# Binding a Bacterial Thioesterase Domain with a Nanobody

The surface this nanobody covers is formed by a β-strand near the target's N-terminus, a neighbouring helix and the loops that follow each. It mixes hydrophobic side chains with charged ones. The target is a bacterial thioesterase domain-containing protein, and the sequence shown may be just one domain of it.

Target: MAPGTLIENLGIEIVEIRDDALVGRMPVDHRSVQPAGVLHGGASVALAETLASWAGYLAVDRERFHVVGMEINANHLRPISSGWVIGTVTAINVGRRVHVWEIRIADEAGRLVCVSRCTLAVIEQRSTYATPDARA

Starting nanobody: EVQLVESGGGLVQPGGSLTLSCAASGFTISNYAMAWYRQAPGKKRELVAFIFQNGGSNYMDSVKGRFTISRDNAKNSVYLQMNSLRAEDTAVYYCAAIGPGSFKLSWGQGTLVTVSS

This is the structural model for those sequences.
Amino acid sequence: MAPGTLIENLGIEIVEIRDDALVGRMPVDHRSVQPAGVLHGGASVALAETLASWAGYLAVDRERFHVVGMEINANHLRPISSGWVIGTVTAINVGRRVHVWEIRIADEAGRLVCVSRCTLAVIEQRSTYATPDARA
Amino acid sequence: EVQLVESGGGLVQPGGSLTLSCAASGFTISNYAMAWYRQAPGKKRELVAFIFQNGGSNYMDSVKGRFTISRDNAKNSVYLQMNSLRAEDTAVYYCAAIGPGSFKLSWGQGTLVTVSS
Repeated sequence: MAPGTLIENLGIEIVEIRDDALVGRMPVDHRSVQPAGVLHGGASVALAETLASWAGYLAVDRERFHVVGMEINANHLRPISSGWVIGTVTAINVGRRVHVWEIRIADEAGRLVCVSRCTLAVIEQRSTYATPDARA
Repeated sequence: EVQLVESGGGLVQPGGSLTLSCAASGFTISNYAMAWYRQAPGKKRELVAFIFQNGGSNYMDSVKGRFTISRDNAKNSVYLQMNSLRAEDTAVYYCAAIGPGSFKLSWGQGTLVTVSS
């Protein structure tokens, strides 16, 4: 766990890794709800961006490249006030310079809460970015 | 060629401990995310623990606090320390690598862990 990060603060976890998908979850609680007591749409976007970023890092040759978020969009389809949301990220296009990932976020019953697309830029590693010791 | 060889499995009593090892060859694990999976008889293979190249890790709920995944990039190896073992931990344990340039898992052959009185 990386203390002091948004991922930790929101309780985001990986729950499954498949050849074609990465699955994570996030609790719906006081850390992620908006003032009316339902999941904040921005918290769903944070889950979506996190999953897309992890999928992108898994999909590139990390000796030569890393990924950064360029754009994310989301449609919020269903309110939820408790429990967990489960996000599944799959590829729309994994290109040499640009990735587009789809994230579908559902409640524990499988009902769709949010659908998102995230665009990542693929950036060539330089020596200043090739060793992530600055994160320690 | 990516090769992963697990070792350290065996028969252990409930409450006991084992350390599983995964030795990698044909690639350097420093650039790979690494994982342990298990498959019990009659059940689907499931993720047990996952470790990013920078050391960040994730565990399934039933093993949190009992199992620890670690990596030693200098020895090109990944480990699973299993403590307080229970009968339900009985399974074939597989090491897996997620390599650069792909979103695909490479698998070892597995090592059997049996937790029985």

Nothing here is measured in the laboratory: the structures and the effects on binding are all computed predictions. Residues are numbered sequentially along each chain, not by an antibody scheme. Each step mutates the parent, meaning the best binder so far, and is compared with it.

## CDR3 and the target strand

Step 1 combines I98W and L105R. In the starting binder, I98 rests against target L58, and the backbone of L105 hydrogen-bonds to target D19. The double mutant scores below the parent and is dropped. R105 forms a salt bridge with target D19, bonds to the backbone of target I17 and touches target R18, while W98 meets target I17 instead of L58. The two effects cannot be separated here.

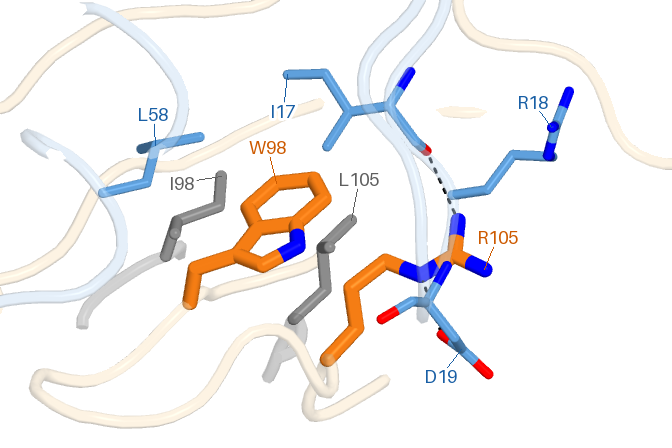
L105R and I98W, with old side chains in gray, new ones in orange and target I17, R18, D19 and L58 in blue. These views use one predicted model apiece and draw its polar contacts as dashes; only those that persist from model to model count as bonds in the text.

Step 2 makes I98W alone, again replacing the isoleucine beside target L58. This design is predicted to bind worse, so the parent stays. W98 lies against target I17, and binder F50 picks up target L58. The larger ring may fit poorly in this version of the loop.

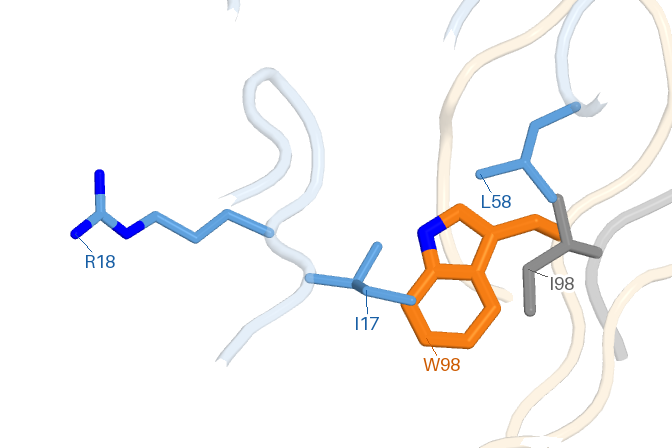
I98W beside target I17, R18 and L58.

## CDR1, CDR2 and the target helix

Step 3 pairs F52Y with S102Y. Binder F52 sits against target I14 and W54, while S102 only grazes target L58 and A59. The pair is far inferior by the score and is discarded. The model cannot place this binder reliably, so no contacts reveal whether the added hydroxyl or the added bulk is responsible.

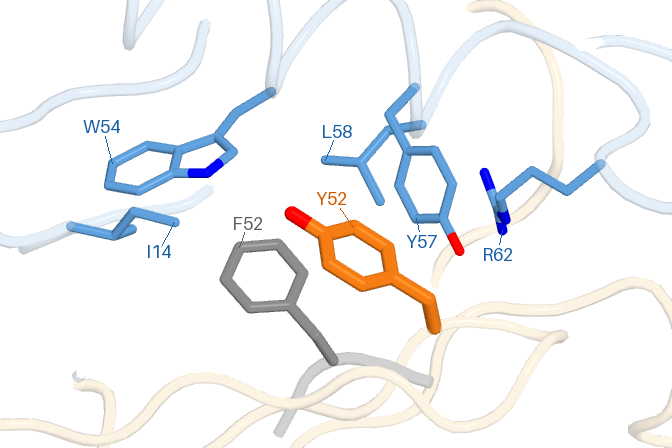
F52Y with target I14, W54, Y57, L58 and R62.

Step 4, Y32Q, replaces a CDR1 tyrosine that brushes target R62. It scores about level with the parent and is not kept. Q32 has no lasting contact, although binder S30 gains a hydrogen bond to target E63 and binder N31 reaches target D61. The ring probably contributes little.

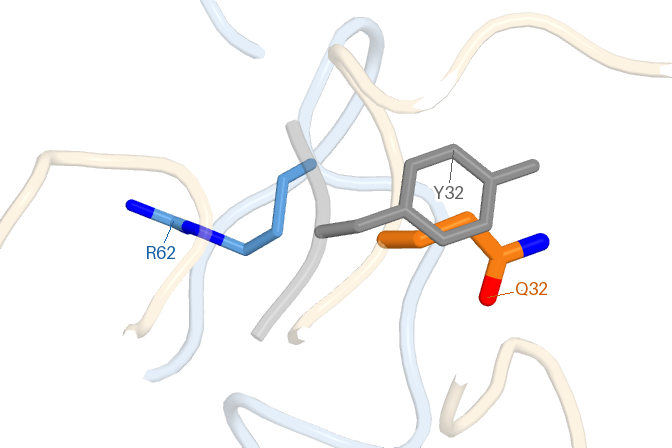
Y32Q near target R62.

In step 5, the mutations are F50Y and I98Q. Binder F50 covers target I14 and I17, and binder I98 touches target L58. By the model, this variant is much less likely to bind, and it is set aside. No dependable placement emerges. Both mutations bring polar groups to hydrophobic partners, which may be costly because those groups must give up water.

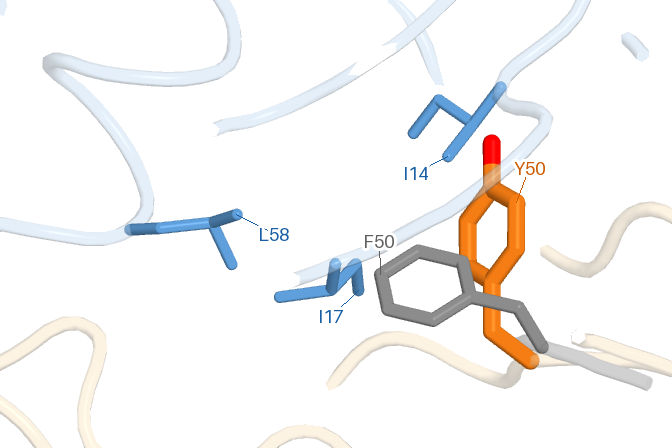
F50Y with target I14, I17 and L58.

Step 6 introduces I29L and N58F. Binder I29 makes no consistent contact, whereas N58 lies against target I14 and hydrogen-bonds to its backbone. The result is expected to be a stronger binder and becomes the parent. F58 gives up the hydrogen bond but spreads across target M1, E13, I14 and W54. Because L29 stays off the target, this broader packing is the likelier cause, though it is not tested alone.

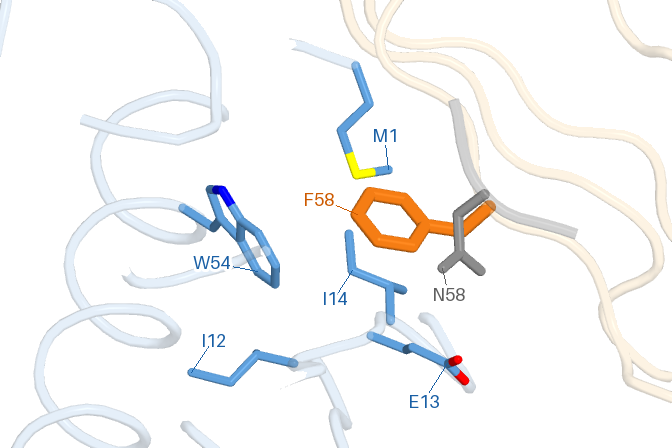
N58F among target M1, I12, E13, I14 and W54.

Step 7 tries F52L with G101V. In the new parent, F52 contacts target I14, W54, Y57 and L58, and G101 shares a main-chain hydrogen bond with target A59. The variant is inferior by the score and is dropped. L52 retains only target Y57, while V101 loses the bond and skims target L58, A59 and V94. Either loss could account for the decline.

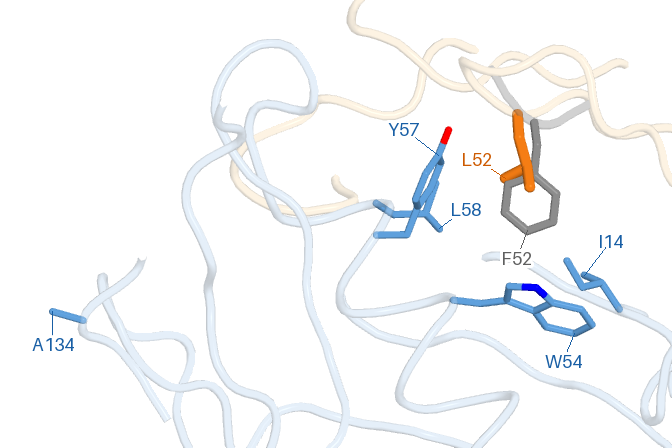
F52L with target I14, W54, Y57, L58 and A134.

Step 8 makes Q53V and K104Q. Binder Q53 leans on target Y57, and K104 is in slight contact with target D19. Predicted binding is much worse, and neither mutation is kept. V53 still meets target Y57 and adds a hydrogen bond through its own backbone, and Q104 remains marginal. Binder I98 gains a backbone bond to target R62, while binder F52 loses target L58. These modest shifts do not explain so large a fall.

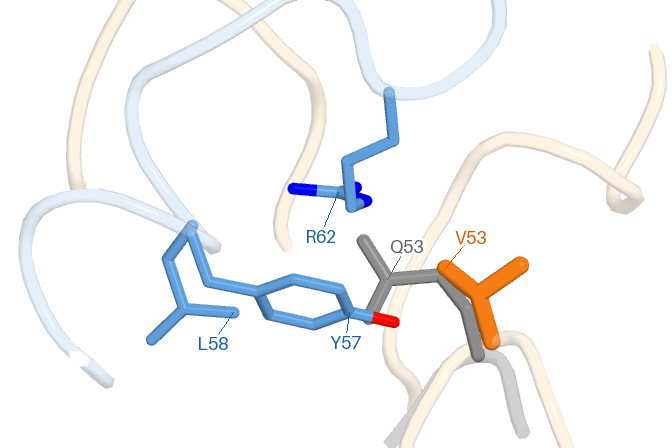
Q53V beside target Y57, L58 and R62.

## Between strand and helix

Step 9 returns to I98W, now in the parent carrying L29 and F58, where I98 touches target I17. It scores far below that parent and is rejected. W98 reaches both target I17 and L58, but binder F103 loses target D20 and A21. The tryptophan may gain its contacts by disturbing the rest of CDR3.

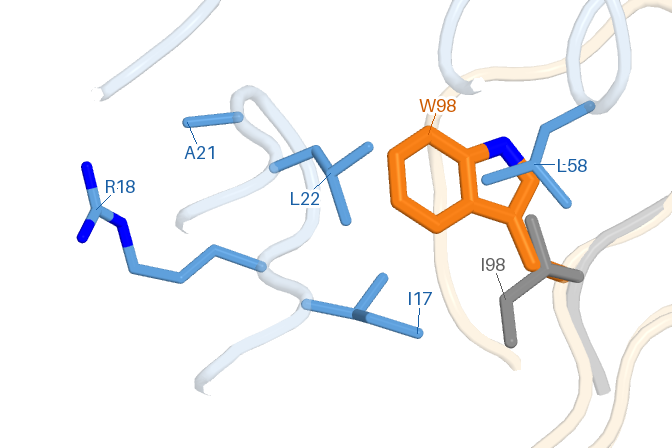
I98W with target I17, R18, A21, L22 and L58.

Step 10 enlarges two small binder residues through A33M and S57W. A33 just reaches target L58, and S57 just reaches target M1. The design is expected to be a much weaker binder and goes no further. Its position on the target is uncertain, so crowding by the larger side chains is only a guess.

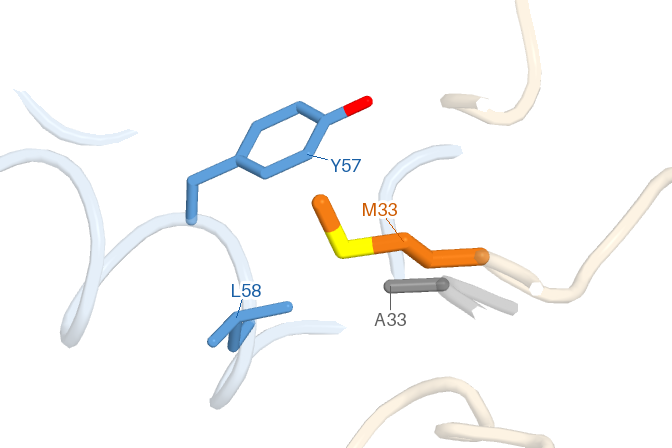
A33M near target Y57 and L58.

Step 11 combines F103R and K104Y. Binder F103 nestles among target D19, D20, A21, L22, A55 and L58, while K104 grazes target D19. The pair is far inferior by the score, leaving the parent unchanged. Neither new residue holds a stable contact. Despite the nearby aspartates, arginine seems unable to stand in for the ring here, although K104Y may share the blame.

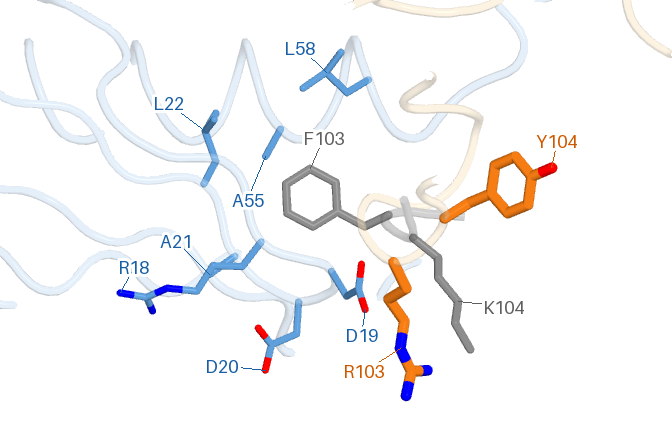
F103R and K104Y with target R18 through L22, A55 and L58.

Step 12 couples F52W with F103K. Binder F52 touches target I14, W54, Y57 and L58, and F103 occupies the site just described. The model rates this design about as likely to bind as the parent, which is retained. W52 keeps the same partners, whereas K103 holds only target D19. Tryptophan may offset the lost packing, or lysine may be tolerable beside the acidic loop.

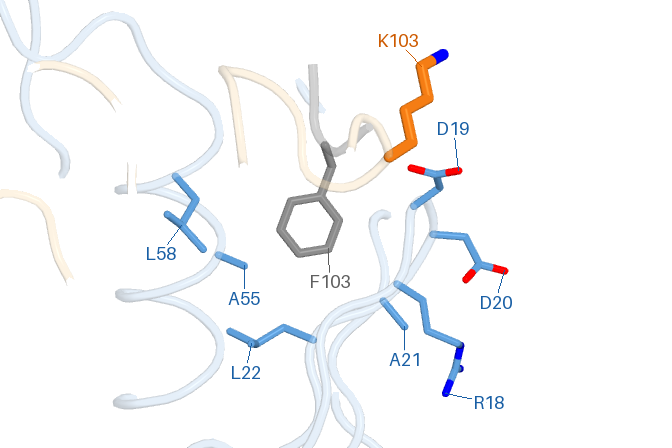
F103K with target R18 through L22, A55 and L58.

## CDR3 and the acidic loops

Step 13 tests L105R alone, replacing the leucine whose backbone bonds to target D19. It is predicted to bind better and becomes the parent. R105 forms salt bridges with target E16 and D19, hydrogen-bonds to the backbone of target I17 and lies along target R18. A long, positive side chain appears well suited to this acidic stretch. The same mutation was discarded with I98W in step 1, so a losing pair can contain a useful change.

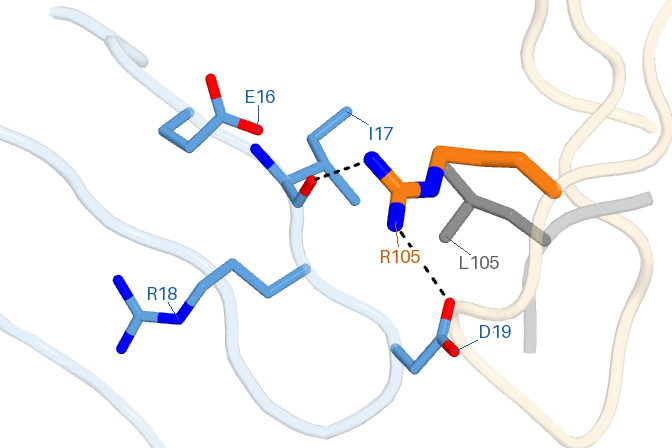
L105R beside target E16, I17, R18 and D19.

Step 14 makes I98W together with P100Q. In this parent, I98 only brushes target I17, and P100 rests on target D61. The pair scores above the parent, and both mutations are carried forward. W98 spans target I17 and L58, while Q100 lightly meets target V60 and D61. Binder F103 gains target I17, and binder S102 gains a main-chain hydrogen bond with target A59. Removing proline may let the loop accommodate a tryptophan that was unfavorable before, but the parent has also changed, so P100Q cannot take sole credit.

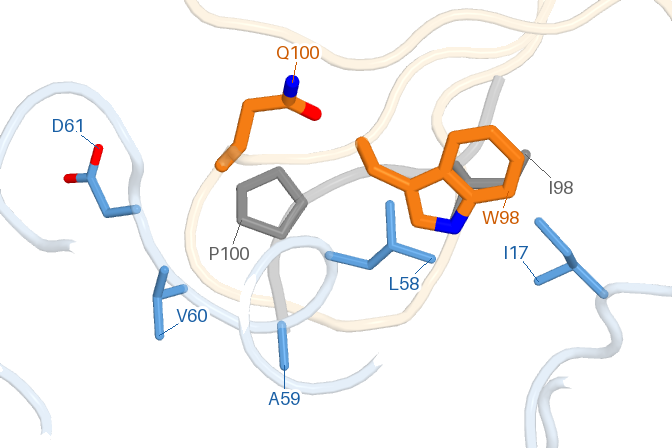
P100Q and I98W with target I17, L58, A59, V60 and D61.

Step 15 exchanges two rings through W98Y and F103H. Both binder residues touch target I17 and L58, and F103 also reaches target D19, A21, L22, A55 and A59. By the model, the variant is far less likely to bind, and it is dropped. Y98 keeps only target I17, H103 meets target L58 and W101, and binder Y37 loses its bond to the target I17 backbone. The smaller, more polar rings probably fill this site less well together.

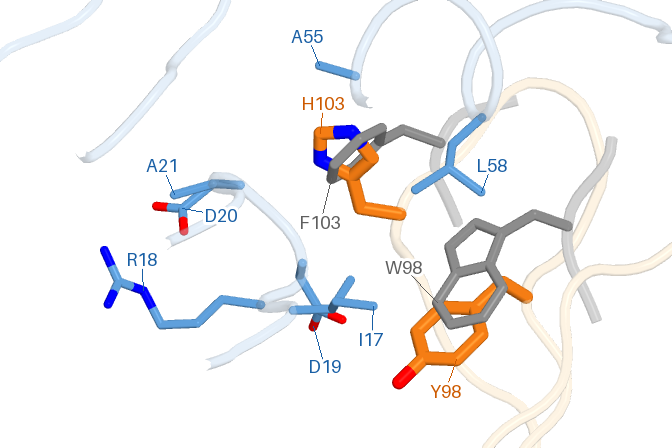
F103H and W98Y with target I17 through A21, A55 and L58.

## CDR2 and CDR3 along the helix

Step 16 brings F50D and F58Y. Binder F50 lies over target I14, I17 and L58, and binder F58 over target M1, E13, I14 and W54. The design scores far below the parent and is discarded. The nanobody settles in a different orientation, with D50 salt-bridged to target R62 and Y58 hydrogen-bonded to target Y57. A charge facing the hydrophobic patch plausibly disfavors the original arrangement, though F58Y may contribute.

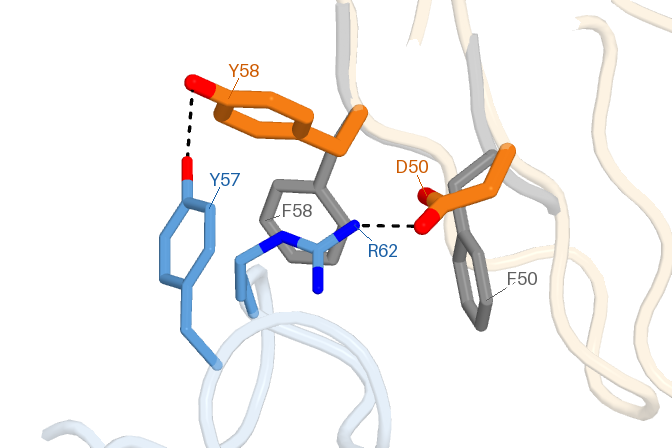
F58Y and F50D near target Y57 and R62, with the old binder overlaid on the new pose.

Step 17 pairs F52A with G101L. Binder F52 now rests on target W54, and G101 skims target A59, V60 and D61. This is expected to be a much weaker binder, so the parent stands. The binding arrangement shifts, leaving A52 in faint contact with target L58 and L101 with target D19. Losing the ring, losing glycine's flexibility or both could be responsible.

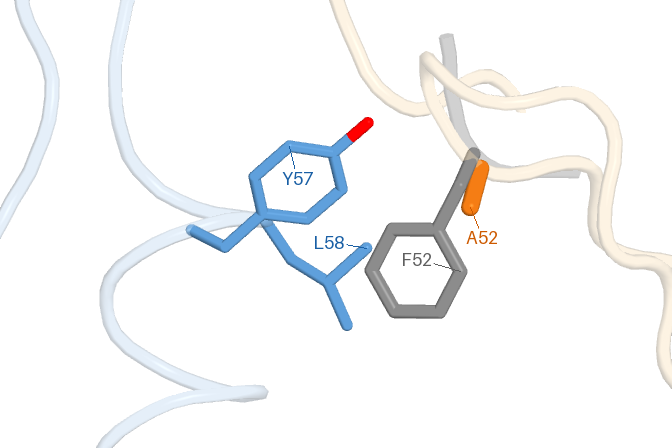
F52A near target Y57 and L58, with the old binder overlaid on the new pose.

Step 18 is the single mutation S102F, at the serine whose backbone bonds to target A59. It is predicted to bind far worse and is not kept. F102 preserves that bond and reaches target V94, but binder F103 loses target A59, and binder R105 loses its hold on target I17 and R18. Bulk here seems to displace the neighbouring residues, which would also fit the result with S102Y in step 3.

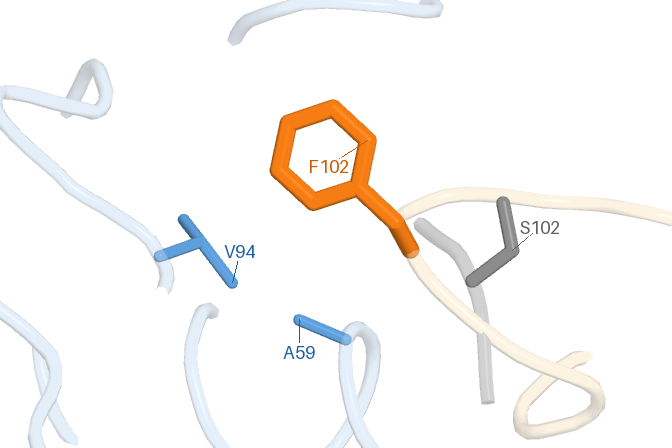
S102F beside target A59 and V94.

## What this target wants

The best design comes from step 14. It carries I29L, N58F, I98W, P100Q and L105R, scores far above the starting nanobody and has a confidently predicted interface.

Final nanobody: EVQLVESGGGLVQPGGSLTLSCAASGFTLSNYAMAWYRQAPGKKRELVAFIFQNGGSFYMDSVKGRFTISRDNAKNSVYLQMNSLRAEDTAVYYCAAWGQGSFKRSWGQGTLVTVSS

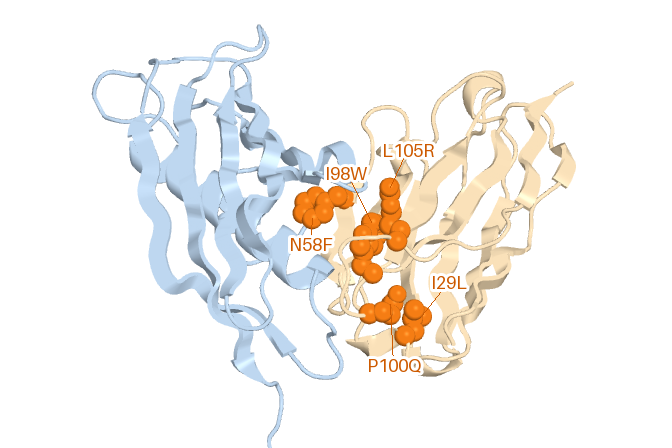
The final complex, with the target in pale blue, the binder in pale orange and side chains that differ from the start as orange spheres.

The predictions favor aromatic cover over the hydrophobic patch formed by target I14, I17, W54 and L58. Binder F50, F52 and F58 supply it from CDR2, and W98 and F103 from CDR3. Tryptophan at 98 is favored only in the design that also has Q100 and R105. Phenylalanine is the safest choice at 103, although lysine breaks even when paired with W52.

Around this patch, the predictions favor complementary polar groups, most clearly arginine at binder position 105 facing target E16 and D19. In the modelled framework, Y37 bonds to the target I17 backbone, binder D61 pairs with target R25, and binder K64 pairs with target E13.

The predictions argue against a bulky ring at binder position 102. Less certainly, because the evidence comes from paired mutations, they disfavor polar groups at 50, smaller side chains at 52 and the replacement of glycine at 101. They also suggest judging each new contact by what its neighbours lose.